User: The target is RNA polymerase subunit sigma-24 from Planctomycetota: MQPDGNSAAKFEYSALVRSLGPGLTLLARQWCDAPEDVVQEAFLKLFHQTPFPENPRAWLFKVVRRDALNASRAQSRRKKREQISRGERVNWFCDSIEESLDGELVTRALKSQPGPIREILVLRLWNELSFDEIAELAGISPRTASRRYQSGLQAIRSQLNIKLEEFTRG

The starting design is a 74-residue minibinder: MKLSEETKEKLEKEFEKLKKEYEEEMKEKGEEPDLADLIAFIMKKLRKKGVLDEDDPEENFAVKNFILFFFLSQ

Structure prediction before any mutation:
Amino acid sequence: MQPDGNSAAKFEYSALVRSLGPGLTLLARQWCDAPEDVVQEAFLKLFHQTPFPENPRAWLFKVVRRDALNASRAQSRRKKREQISRGERVNWFCDSIEESLDGELVTRALKSQPGPIREILVLRLWNELSFDEIAELAGISPRTASRRYQSGLQAIRSQLNIKLEEFTRG
Amino acid sequence: MKLSEETKEKLEKEFEKLKKEYEEEMKEKGEEPDLADLIAFIMKKLRKKGVLDEDDPEENFAVKNFILFFFLSQ
């Protein structure tokens, strides 16, 4: 049954959209300083979309990625804005995880990866996209997506081993 | 999400058991283990046991993060 983009279809999507919120926010955070705004606007765009997309999950990832990248370019032109937005800057994950030693170390290792690698790690590990889905979204081959994922995962594990070793010696 | 130390230990023991189950399944299928697939496997098992409320996305996301950090820090 195809929804007509009317009110009934919009009510049913709300639970799906909210369930994707945290993962979409983490994705947007890979590129821009105000990821919650990007995700919130994407939800509003979906709500008003006529006709309603056949695959709203795929649509949301596409829109959030596009808009986060666009916001990233705007941010590089407005360095001073960072001081005004200070309260939102630091937590990629929930506070209890990032406040642990392991969470802080993992977060730092992830932040040290190139953006394209971080994006694939986030899409695969936190958002559960397949390599085929990642490939379509990012405009790369599934093999490239898999290779970047494995490389990034290995780099994170290596950095964690180094940091834990330094902590133990210190 | 804040967990009691007792609850954390119970969850971590369950994660190790489920990792062994996952690894056995991959061995039987002749497939290579993968961290993302392991996390998905564990999340599915926790949902089946009623440990996770499918209607609480923040709880689900926080638990996934906990599992991921646990295995990445091993």

Where do the two meet?

Expert: The binder's helix 3 lies along a largely hydrophobic target surface that includes Pro22, Leu26, Phe93, Ile97, Val106, Leu125 and Trp126. Its helix 2 and the preceding loop meet the target's Arg124, Tyr149 and Leu153. All structures and binding effects here are inferred by computation rather than measured.

User: Rate F66Y: helps, hurts, or neutral?

Expert: Neutral, by prediction. The binder's Phe66, in helix 3, only grazes the target's Ile97, and tyrosine does the same, so its hydroxyl seems to add little. The starting sequence remains the working design.

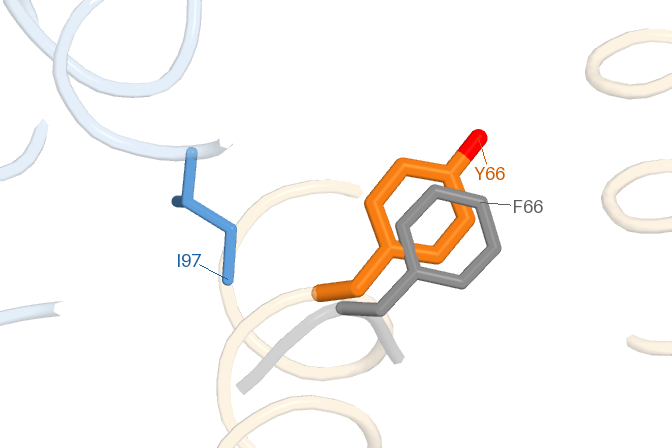
F66Y beside the target's Ile97, with the old side chain in gray, the new one in orange and the target residue in blue. Here and below, any dashes link polar atoms that lie close in one sampled model; the description keeps to bonds found in a majority of the models.

User: If the working design acquires F61M, which direction would binding move?

Expert: Probably nowhere; predicted binding stays flat. The binder's Phe61, in helix 3, rests against the target's Pro22, Gly23, Leu26 and Trp126. Methionine keeps only Pro22, while the binder's Asn65 gains contact with the target's Phe93. A flexible hydrophobic chain may be an adequate substitute, but the change is not kept.

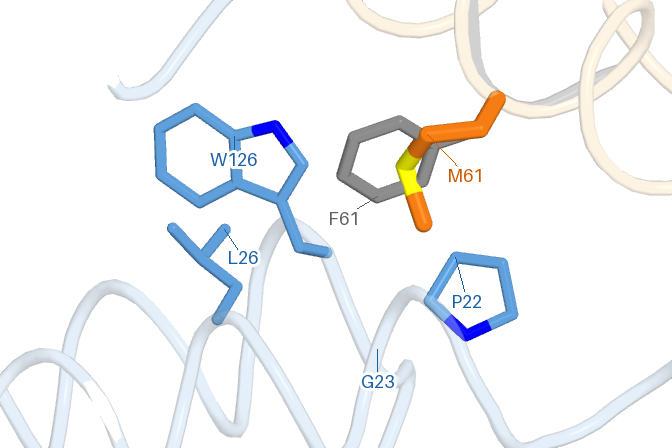
F61M with the target's Pro22, Gly23, Leu26 and Trp126.

User: Do A62L and F69T together compromise binding relative to the working design?

Expert: Yes, they are predicted to compromise it. Both sit in helix 3. The binder's Ala62 lightly brushes the target's Cys94 and Ile97, whereas leucine finds no stable partner. The binder's Phe69 spans the target's Phe93, Ile97, Gly103 and Val106. Threonine hydrogen-bonds to the backbone of the target's Asp102 but gives up Phe93 and Ile97. The backbone hydrogen bond from the binder's Phe71 to the target's Arg157 also goes. Losing the large ring is a plausible cause, though neither change is tested alone. Both are dropped.

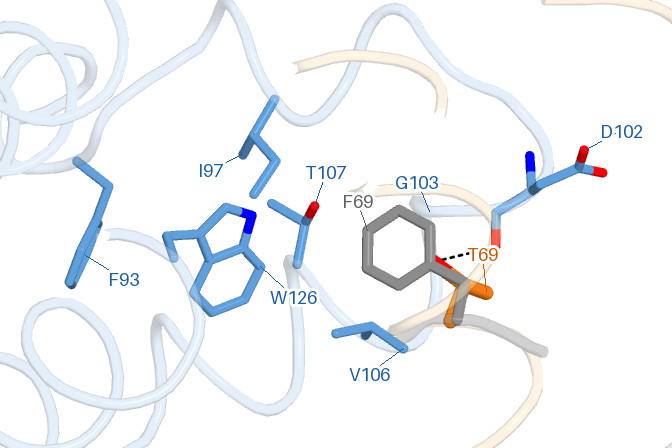
F69T among target residues including Phe93, Ile97, Asp102 and Val106.

User: Rate L35V with D37L: helps, hurts, or neutral?

Expert: Neutral, as modelled. In helix 2, the binder's Leu35 touches the target's Leu125 and Leu153, and the shorter valine reaches only Leu153. Replacing the binder's Asp37 with leucine reduces a salt bridge with the target's Arg124 to a glancing contact. The binder's Asp34 still pairs with that arginine, which may cushion the loss. The working design stays as it is.

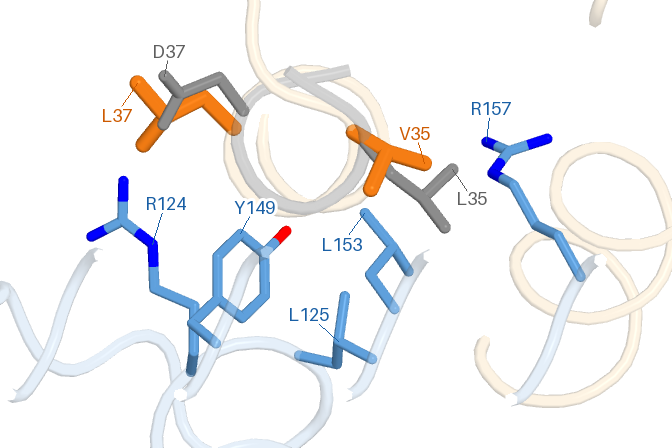
L35V and D37L near the target's Arg124, Leu125 and Leu153.

User: Suppose the working design acquires V51I and K64R. Which way would binding move?

Expert: Upward, according to the prediction. The binder's position 51 is in a loop and makes no lasting target contact with either side chain. In helix 3, the binder's Lys64 forms a salt bridge with the target's Glu128 and a hydrogen bond to the backbone of its Trp126. Arginine keeps the bridge, moves the hydrogen bond to the backbone of the target's Leu125, and lies against Trp126 and Glu128. Its broad, flat guanidinium group may add packing to the charge pairing, although a contribution from V51I cannot be excluded. Both changes enter the working design.

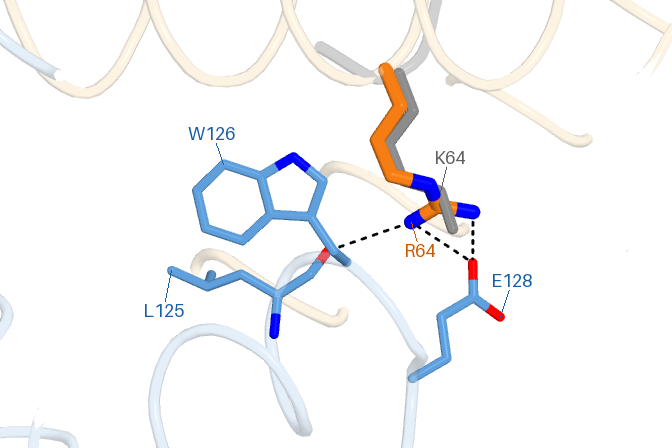
K64R with the target's Leu125, Trp126 and Glu128.

User: Does L68I compromise binding relative to that design?

Expert: No, it's a predicted improvement. Leucine and isoleucine at this helix 3 position both sit against the target's Leu125 and Trp126, and the binder's Asn65 loses contact with the target's Ile97. The contacts don't explain the gain; perhaps isoleucine's branching fits the surface better. L68I is carried forward.

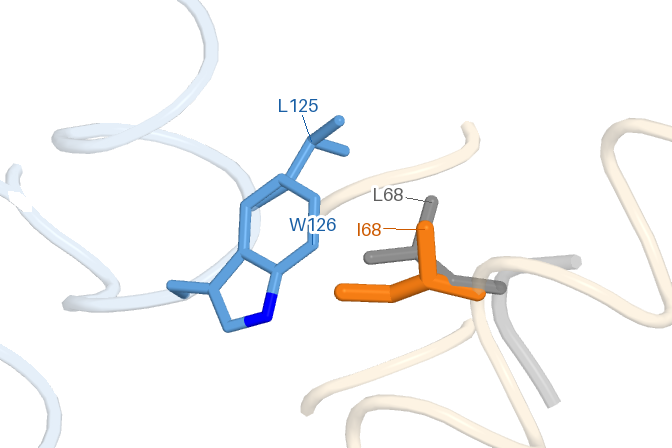
L68I beside the target's Leu125 and Trp126.

User: Rate F61M with N65F: helps, hurts, or neutral?

Expert: Hurts, by prediction. Methionine at binder position 61 trades the target's Leu26 for Phe93. The binder's Asn65, also in helix 3, touches the target's Phe93 and hydrogen-bonds to its Trp126. Phenylalanine loses that bond and spreads across the target's Phe93, Ile97, Gly103, Val106 and Trp126. Meanwhile, the binder's Phe69 loses the target's Phe93 and Ile97, and the binder's Ile68 loses the target's Leu125. The new ring may compete for a surface that is already occupied. Neither change is kept.

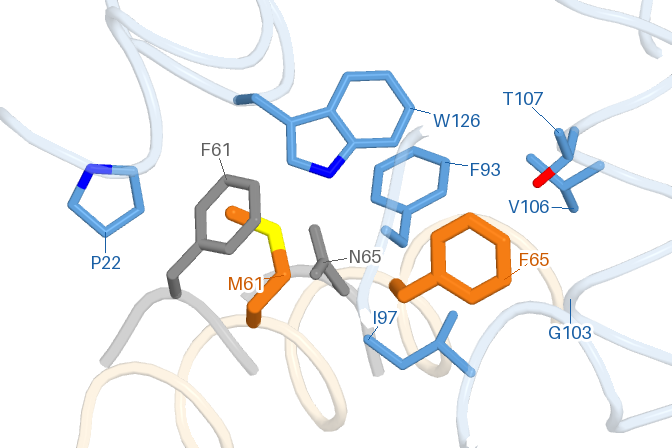
N65F and F61M among target residues including Pro22, Phe93, Ile97 and Trp126.

User: If the working design picks up K17E, where would binding go?

Expert: It is expected to stay flat. Position 17 is in the binder's helix 1, where neither lysine nor glutamate engages the target, which probably explains why reversing the charge matters little. Lysine stays.

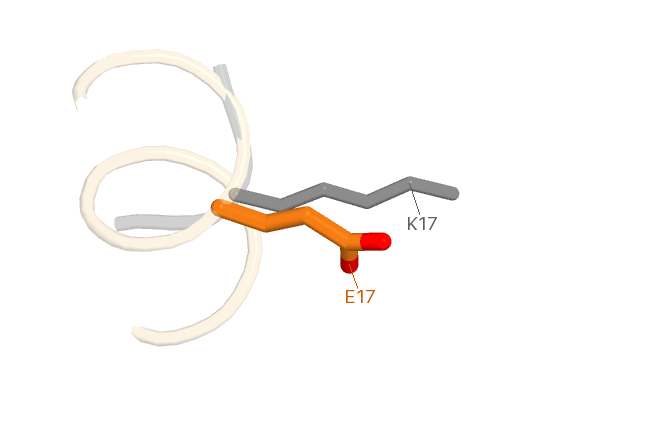
K17E, with no target residue close enough to be drawn.

User: Does F61M alone compromise binding relative to the current working design?

Expert: No, it matches it in the prediction. Methionine retains the target's Pro22 and Trp126 but loses Leu26, and the binder's Pro57 parts from the target's Pro22. This suggests that the earlier pair's setback comes from N65F, alone or in combination with methionine. The binder keeps Phe61.

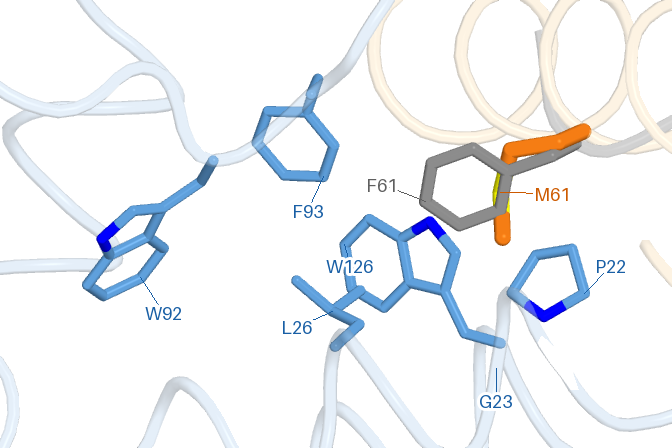
F61M with target residues including Pro22, Leu26, Phe93 and Trp126.

User: Rate A36L with F61Y: helps, hurts, or neutral?

Expert: Hurts, and by a large predicted margin. The binder's Ala36, in helix 2, nestles against the target's Arg124 while its backbone hydrogen-bonds to the target's Tyr149. With leucine that bond disappears, as do the links from the binder's Asp34 to both residues. Tyrosine at binder position 61 keeps the target's Pro22 and Trp126 and exchanges Leu26 for Gly23, while the binder's Lys2 gains contact with the target's Asp95. Bulk at position 36 may pry the polar network apart, but the two changes are not separated. Both are discarded.

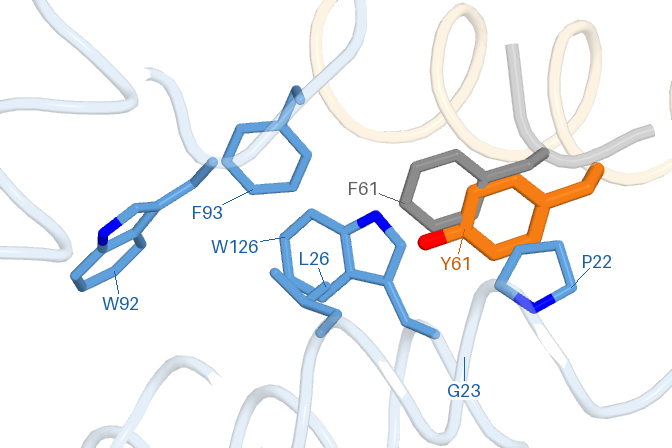
F61Y near the target's Pro22, Gly23, Leu26 and Trp126.

User: Were the working design to acquire L35E, which direction would binding move?

Expert: Downward, the prediction says. The binder's Leu35 covers the target's Leu125 and Leu153; glutamate leaves them for a salt bridge with the target's Arg157. The binder's Asp34 and Ala36 also lose their hydrogen bonds to the target's Tyr149. The new charge pair apparently cannot repay those losses. Since valine is tolerated in the earlier double mutant, this position seems to prefer a nonpolar side chain. Leucine stays.

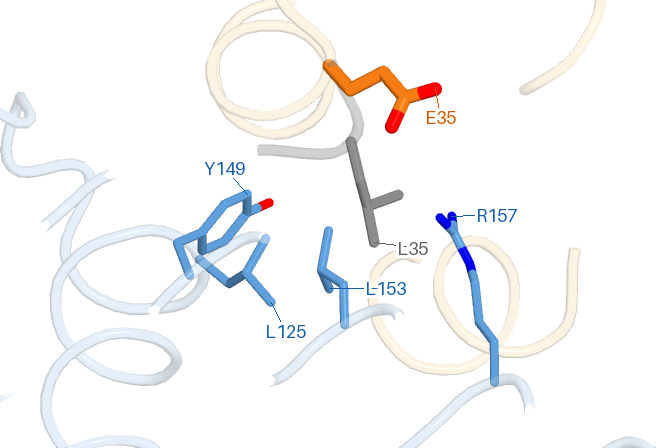
L35E with the target's Leu125, Tyr149, Leu153 and Arg157.

User: Does S73T compromise binding relative to the working design?

Expert: No, computed binding is about the same. The binder's Ser73, near the end of helix 3, touches the target's Asp102, whereas threonine touches its Leu164. This looks like an even exchange, and it is not adopted.

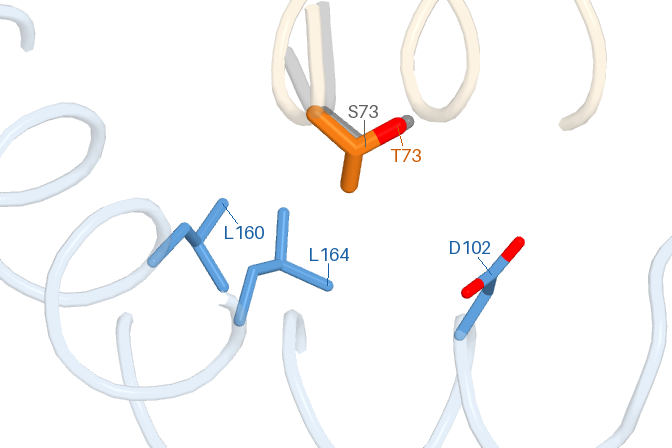
S73T near the target's Asp102, Leu160 and Leu164.

User: Rate S73I: helps, hurts, or neutral?

Expert: Neutral, as computed. Isoleucine keeps serine's contact with the target's Asp102 and adds its Val106 and Leu160, while the binder's Lys2 reaches the target's Ser96. The contacts don't show why this extra packing brings no clear benefit. Serine stays.

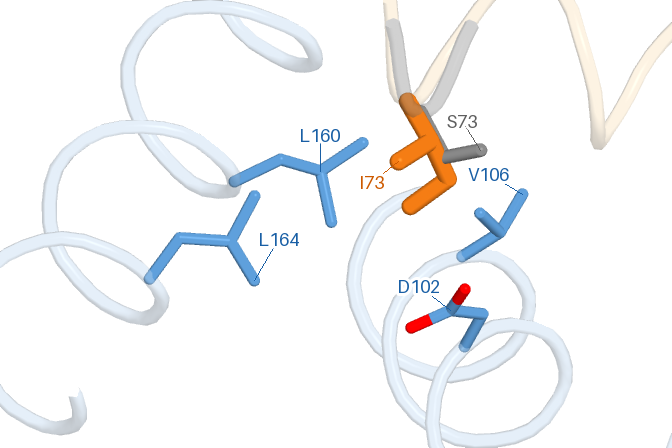
S73I with the target's Asp102, Val106, Leu160 and Leu164.

User: With D37E in the working design, which way would binding move?

Expert: Probably nowhere; the prediction is level. Aspartate and glutamate both form a salt bridge with the target's Arg124, so the extra length appears easy to accommodate. The working design is unchanged.

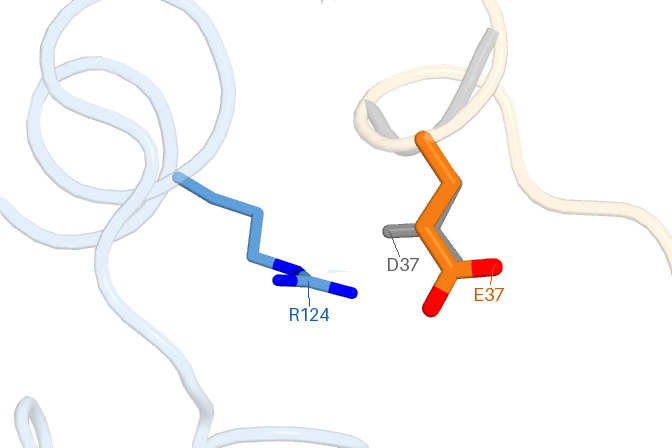
D37E beside the target's Arg124.

User: Does the mutant with D34Y and R64S compromise binding relative to the working design?

Expert: Yes, it is predicted to compromise it severely. The binder's loop residue Asp34 forms a salt bridge with the target's Arg124 and a hydrogen bond with its Tyr149; tyrosine merely skims the target's Gln150. The binder's Arg64 engages the target's Leu125, Trp126 and Glu128, and serine holds none of them. The binder's Ala40 and Pro57 also lose the target's Glu128 and Pro22, respectively. Removing both charged anchors probably explains the drop, though the share of each is unknown. Neither change is kept.

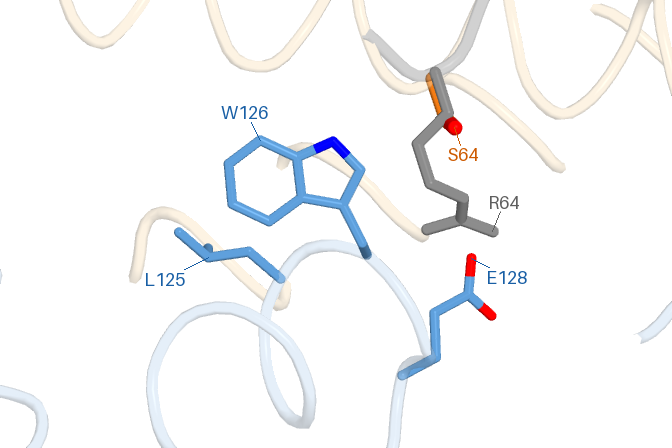
R64S with the target's Leu125, Trp126 and Glu128.

User: Which design comes out best overall?

Expert: The one carrying V51I, K64R and L68I: MKLSEETKEKLEKEFEKLKKEYEEEMKEKGEEPDLADLIAFIMKKLRKKGILDEDDPEENFAVRNFIIFFFLSQ

Its predicted binding is far better than that of the starting design, and its interface is modelled with confidence.

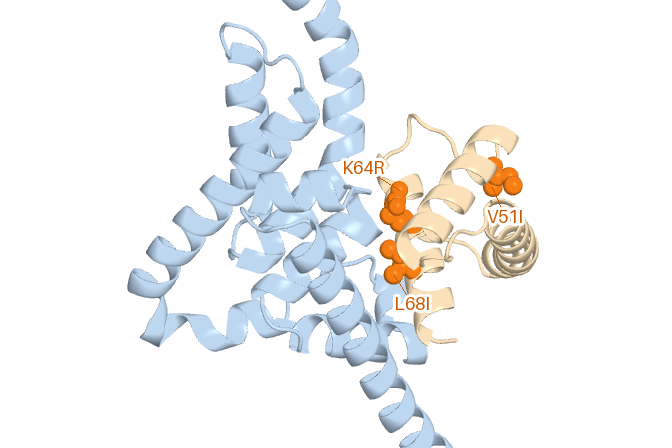
The final complex, with the target in pale blue, the binder in pale orange and the side chains changed by V51I, K64R and L68I as orange spheres.

User: What does this target want from a binder?

Expert: The predictions favor a hydrophobic helix face supported by charged anchors. On helix 3, that means isoleucine at 68 against the target's Leu125 and Trp126, phenylalanine at 69 across its Phe93, Ile97 and Val106, and phenylalanine or methionine at 61 by its Pro22. Arginine at binder position 64 pairs with the target's Glu128, and asparagine at 65 hydrogen-bonds to its Trp126.

Around helix 2, they favor aspartate at 34 for the target's Arg124 and Tyr149, a nonpolar residue at 35 for its Leu153, and a small one at 36. The evidence for binder positions 34, 36, 64, 65 and 69 comes from paired changes, so it is less certain. Positions 17, 37, 66 and 73 tolerate the substitutions tried.

The predictions argue against a negative charge at 35 and, more tentatively, against adding bulk at 36 or 65, shrinking 69, or removing the charges at 34 and 64.